The target was a DUF1476 domain-containing protein from Caulobacteraceae, and the sequence used may represent just one domain of it. Its binding site was a mostly helical surface where aromatic and other hydrophobic side chains lay among charged and polar ones.

Target sequence: MSTFDDRERGFERKFALDQEQEFTASVRRNRALGQWAAGLMGLQGGHVDEYAQAVVKSDFELPGDEDVLRKVFEDLKGSGVTITEGEVRMKMAELLAQAREGVRKGD

Starting design, a 94-residue minibinder: MSRKERRRKRLERVAEQYEEVLDTLEEEAEELGVLEEHEEFFAKARRIENLDIEKIVNSDFSEEEFEEEVNYIIVLKEAALSRVRKILEEEEEQ

Structure prediction before any mutation:
């Protein structure tokens, strides 16, 4: 009881996820971002899945989030969606927070 | 065999196939002397090996949804291997 309680009270992992957890959250965030963008572009059915896959793949072109942001922003603009780069970046941050919460819970 | 066991084994086979290819490519990168230069990407590619297996297995997916999850994993792994092969091709040309 006490050892278990001390660990939970003092040092919950709310400060940081480990590298595996951060990576998992990043991939899940990118997939969710693609699903969100596909919805704005009016894609349906399997086309949503195909686009989300393309977004996740773009993360392997360069380090960091800039390839993902650039791809999604340019695709939205090309489809006629009115949106700013800043709005896409805000959505990415929101989805990352949600993905981190899911990873933290063991989902 | 249960549905969960069948689905886990399928995802594990995909992971094992990926691991074998990635191991070979890492050895080639080490022989070419470029493994350390690309260490972060190889670490990223390694993290994909078992990505989401338990999440997918424990989800209540239809067969169609499960097939889509498997396809998502395979597409991601193919992209990672393609990037590794590109790295090696560029180094061999130098």
């Amino acid at each position: 009881m006490s050892t278990f309680d001390d660990r939970e009270r003092g040092f919950e992992r709310k400060f940081a996820l480990d590298q595996e957890q951060e990576f998992t959250a990043s991939v899940r965030r990118n997939r969710a971002l693609g699903q969100w963008a596909a919805g704005l572009m009016g894609l349906q059915g399997g086309h949503v899945d195909e686009y989300a896959q393309a977004v996740v793949k773009s993360d392997f072109e360069l380090p960091g989030d800039e390839d993902v942001l650039r791809k999604v922003f340019e695709d939205l603009k090309g489809s006629g969606v009115t949106i700013t780069e800043g709005e896409v970046r805000m959505k990415m941050a929101e989805l990352l927070a949600q993905a981190r919460e899911g990873v933290r819970k063991g989902d | 065999m249960s549905r969960k066991e069948r689905r886990r084994k399928r995802l594990e086979r995909v992971a094992e196939q990926y691991e074998e290819v990635l191991d070979t490519l890492e050895e080639e990168a080490e022989e070419l002397g470029v493994l350390e230069e690309h260490e972060e990407f190889f670490a990223k590619a390694r993290r994909i090996e078992n990505l989401d297996i338990e999440k997918i297995v424990n989800s209540d997916f239809s067969e169609e949804e499960f097939e889509e999850e498997v396809n998502y994993i395979i597409v991601l792994k193919e992209a990672a291997l393609s990037r590794v092969r590109k790295i090696l091709e560029e180094e061999e040309e130098q």

Each round made one change to the template, meaning the best design up to that point. All structures and outcomes here were computed, and none was checked by experiment.

Round 1 made the change Y72Q in helix 4 of the binder, where the tyrosine rested against the target's R31 and V56. The variant ranked far worse, and the prediction could no longer place it reliably on the target. Glutamine is polar and lacks the broad face of a ring, so the loss of that packing surface was a likely cause.

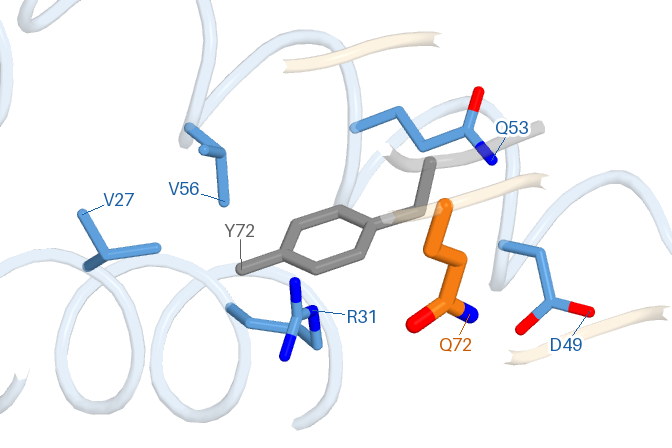
Y72Q near the target's R31 and V56, with the old side chain in gray, the new one in orange and target residues in blue. Only one of the repeated predictions is pictured each time, with dashes for its possible hydrogen bonds; the text follows the consensus of the predictions, so the two can differ.

Round 2 tried K4R in helix 1, at a lysine with no consistent contact with the target. The result was about level with the template, and the lysine stayed. Arginine found no lasting partner either, as might be expected of a conservative swap away from the interface.

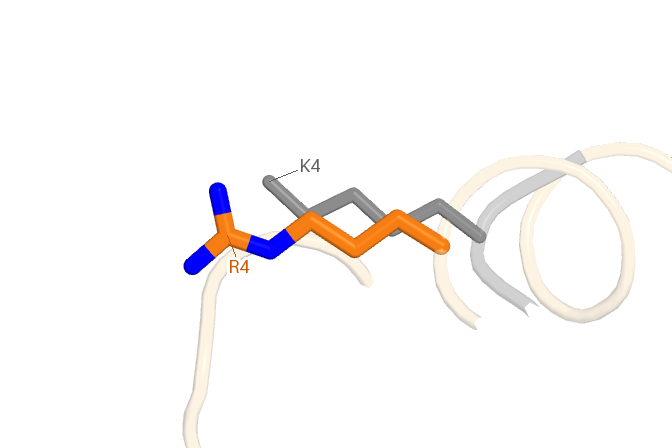
K4R, with no target residue near enough to be drawn.

In round 3, A80W replaced a helix 4 alanine that sat against the target's F60. This design came out far behind in the prediction, with no dependable binding arrangement. Alanine lets a helix approach its partner closely, and there was probably no room for tryptophan's double ring.

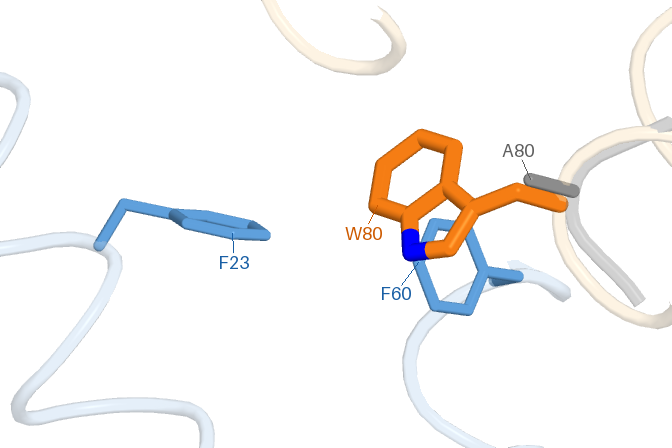
A80W laid onto the earlier design's pose, beside the target's F23 and F60.

Round 4 made L76W, one turn back along the same helix, where leucine touched the target's V56 and F60. It was far inferior by the score. The binder's position became uncertain, so no new contacts could be trusted. Both side chains are hydrophobic, which pointed to size or shape as the problem.

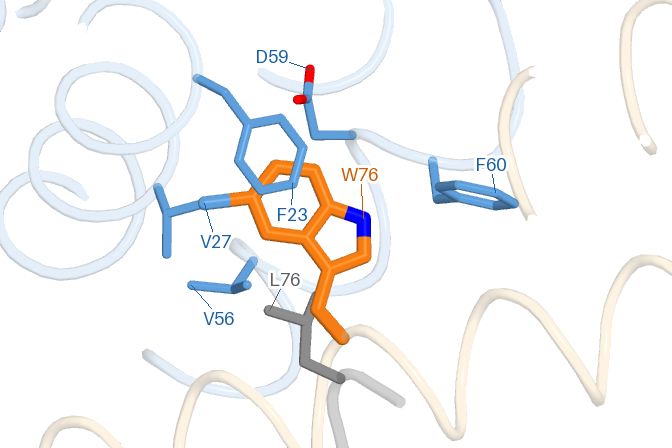
L76W among the target's F23, V27, V56 and F60.

Round 5 introduced D52Q in a binder loop, where the aspartate formed a salt bridge with the target's R28. The variant ranked worse. Glutamine only grazed the target's T24 and R28, and its neutral amide was presumably a poor substitute for a negative charge facing an arginine.

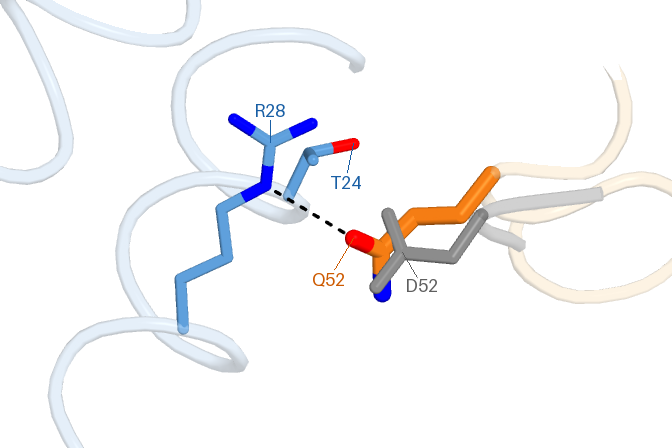
D52Q next to the target's T24 and R28.

Round 6 tested V75D in helix 4, at a valine that leaned on the target's Q53 and K57. The prediction was that this would hurt binding. Aspartate made little contact with either residue, and the binder's K55 also came away from the target's R28. Although an acid near a lysine can form a salt bridge, none appeared here. Valine's fit against the carbon stems of those polar side chains seemed to matter more.

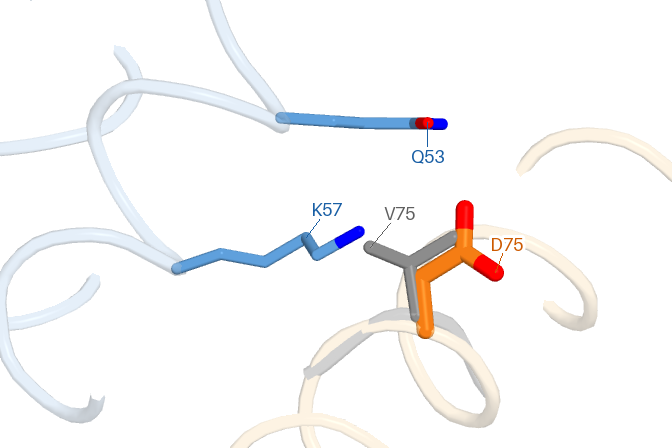
V75D alongside the target's Q53 and K57.

In round 7, F41M changed a helix 2 phenylalanine that touched the target's F60. The two designs ranked about equally, and the template was kept. Methionine still reached F60, although the binder's L76 lost touch with it. A flexible hydrophobic chain could apparently stand in for the ring here.

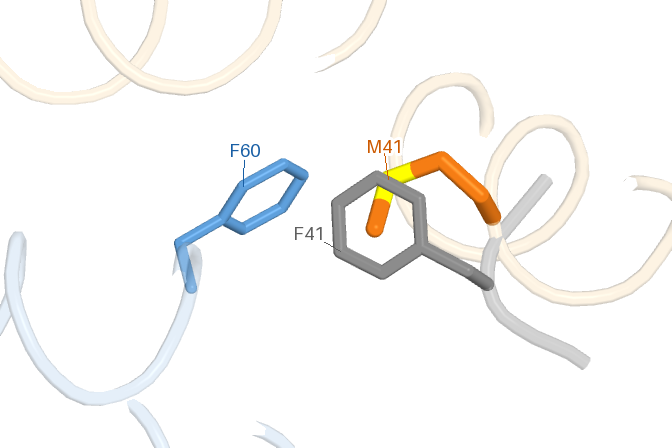
F41M beside the target's F60.

Round 8 made E69Y in helix 4, where the glutamate formed a salt bridge with the target's R31. The variant came out far behind in the prediction, which no longer gave a trustworthy complex. The lost charge pair was a plausible cause, though the bulk of tyrosine could also have contributed.

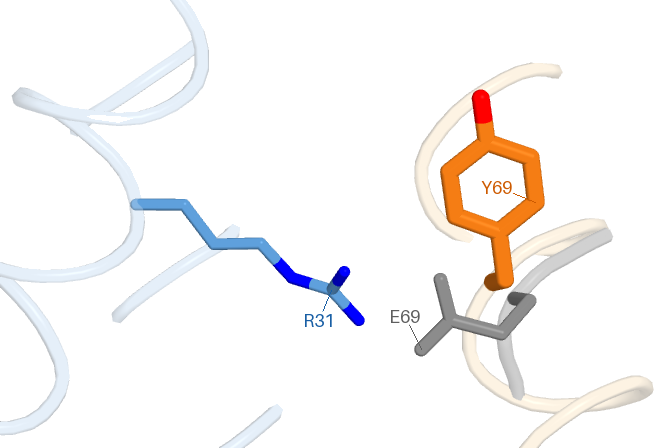
E69Y laid onto the earlier design's pose, near the target's R31.

Round 9 tried R47F in helix 2. The arginine lay along the target's Q19, E20 and F23, with a hydrogen bond to Q19. This design ranked far better and became the template. Phenylalanine kept the same neighbors without the hydrogen bond. Elsewhere, the binder's K44 lost its salt bridge to the target's D59 and its contact with F60, while the binder's L76 drew away from the target's V56. The contacts alone did not explain the gain, but a rigid ring may have suited the surface around F23 better than a flexible, charged chain.

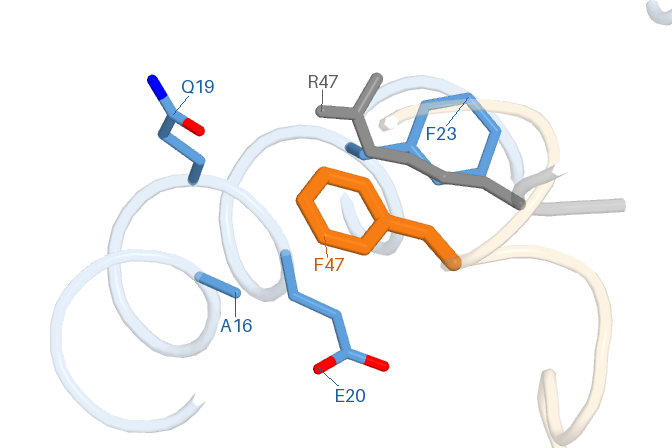
R47F with the target's Q19, E20 and F23.

Round 10 added K44R to the template that now carried F47. This helix 2 lysine touched only the target's F23 at that stage. The ranking hardly moved, and the change was dropped. Arginine made the same contact, suggesting that either long, positive side chain would serve, and the binder's L76 regained the target's V56 without evident benefit.

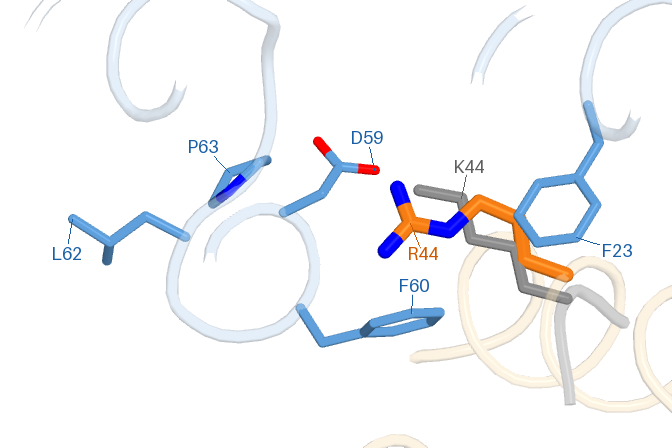
K44R near the target's F23, D59 and F60.

Round 11 made Y72F, at the helix 4 tyrosine whose only steady partner in this template was the target's R31. The variant was superior by the score and was carried forward. Phenylalanine held on to R31 and also met the target's V27 and V56. Removing the hydroxyl probably let the ring settle against the two valines. Together with Y72Q, this suggested that the ring was the useful part of the tyrosine.

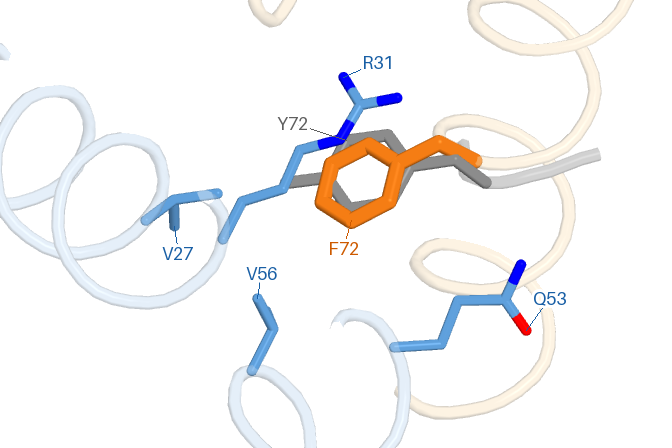
Y72F among the target's V27, R31 and V56.

In round 12, L51F replaced a loop leucine that rested on the target's T24. It came out ahead in the prediction and joined F47 and F72 in the template. The phenylalanine spanned the target's T24 and V27, and the binder's L76 now touched V27 too. The larger side chain likely extended the hydrophobic cover over that valine.

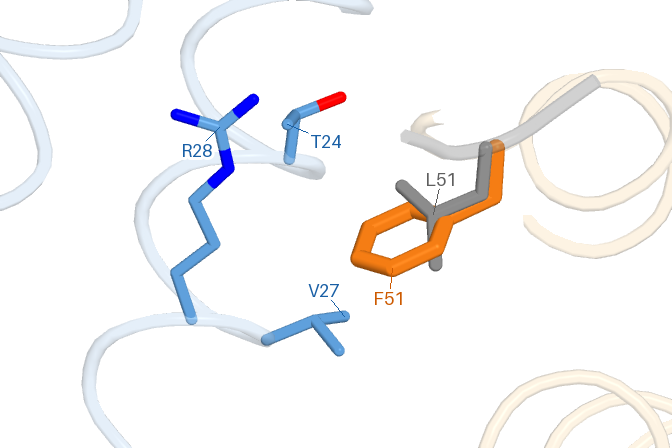
L51F beside the target's T24, V27 and R28.

Round 13 tested F47Y, at the helix 2 ring lying against the target's Q19, E20 and F23. The outcome was essentially a tie, so phenylalanine remained. Tyrosine preserved those contacts and restored a hydrogen bond to Q19. Such a bond may add little when both partners have to give up water to form it.

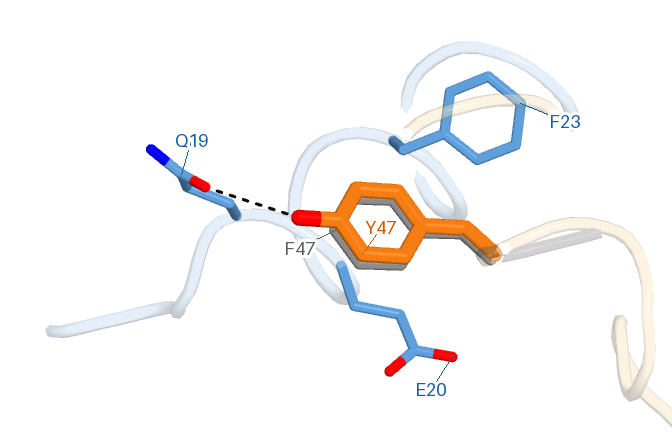
F47Y against the target's Q19, E20 and F23.

Round 14 made K44I, at the helix 2 lysine next to the target's F23. The design ranked far worse. Isoleucine touched the target's Q19, E20 and F23, but the binder had shifted: its F47 lost the target's Q19 and F23, and its F41 moved from the target's F60 to F23. New contacts from helix 4 did not make up for this. Since arginine had been tolerated, the branched, hydrophobic isoleucine may have competed for the patch that F47 occupied.

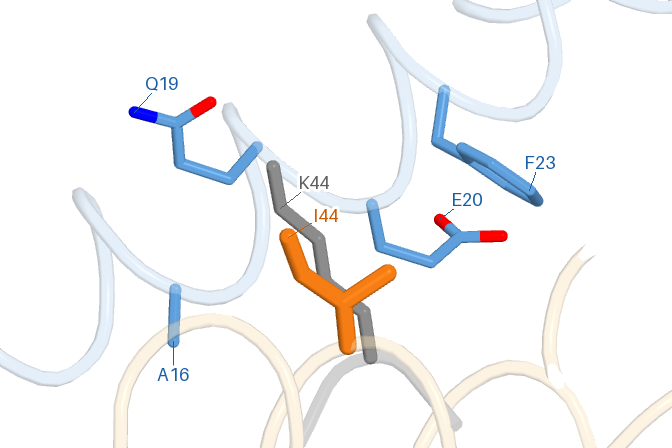
K44I with the old binder laid onto the new pose, near the target's Q19, E20 and F23.

Round 15 reversed a charge with E68R in helix 4, where the glutamate touched the target's similarly negative D49. The variant ranked about the same and was not adopted. Arginine did turn the like-charge pairing into a salt bridge with D49. Water may have screened the charges enough that neither arrangement counted for much.

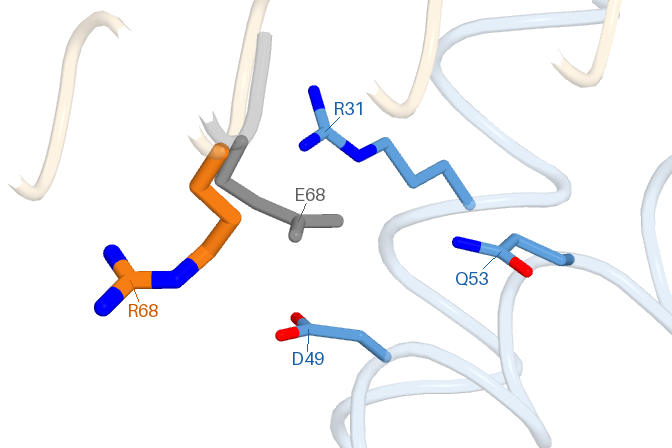
E68R near the target's R31, D49 and Q53.

Round 16 tried D52S, at the loop aspartate paired with the target's R28. It was inferior by the score, and the aspartate stayed. Serine scarcely reached R28. The binder's F47 also lost the target's Q19, while its F51 and E68 gained contacts with the target's F23 and Q53, respectively. A longer and a shorter neutral residue had now both fallen behind at this position, which pointed to the charge as the important feature.

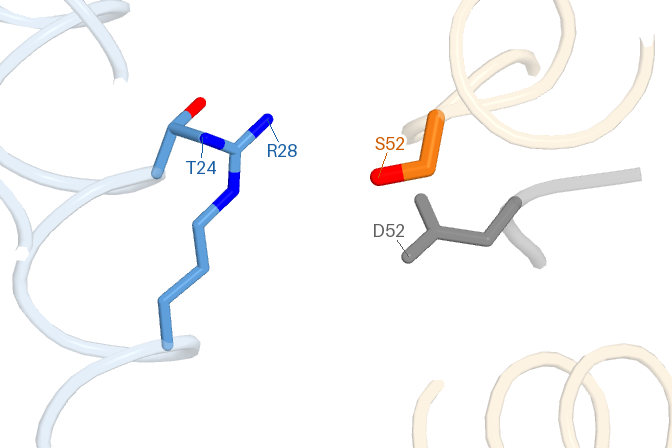
D52S next to the target's T24 and R28.

The best design overall was R47F+L51F+Y72F, which ranked far better than the start and had a confidently predicted interface.

Final sequence: MSRKERRRKRLERVAEQYEEVLDTLEEEAEELGVLEEHEEFFAKARFIENFDIEKIVNSDFSEEEFEEEVNFIIVLKEAALSRVRKILEEEEEQ

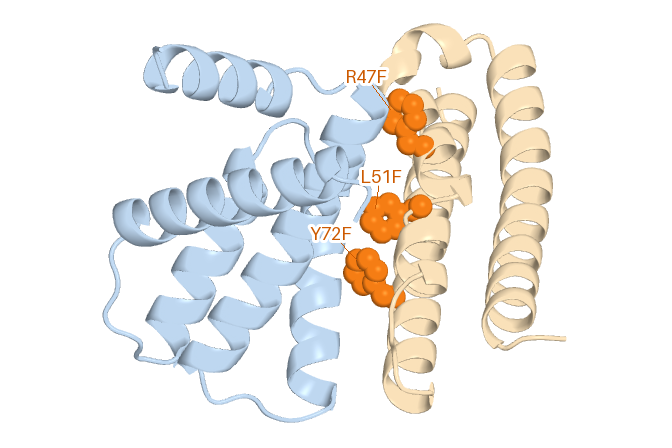
The whole final complex, with the target in pale blue, the binder in pale orange and the side chains from R47F+L51F+Y72F as orange spheres.

The predictions for this target favored aromatic rings at three binder positions. Position 47 gave the largest gain, with phenylalanine or tyrosine against the target's Q19, E20 and F23. Phenylalanine at 51 covered the target's T24 and V27, and phenylalanine at 72 met its V27, R31 and V56. Beside these rings, the predictions favored keeping the binder's acidic D52 and E69 opposite the target's R28 and R31. Helix 4 did best with its modest hydrophobic residues V75, L76 and A80 left in place. Binder position 41 accepted phenylalanine or methionine against the target's F60, position 44 accepted lysine or arginine, and position 68 tolerated either charge.

The binder changes to avoid, by the same predictions, were tryptophan at 76 or 80, aspartate at 75, isoleucine at 44, loss of the ring at 72, and removal of either acid facing the target's arginines.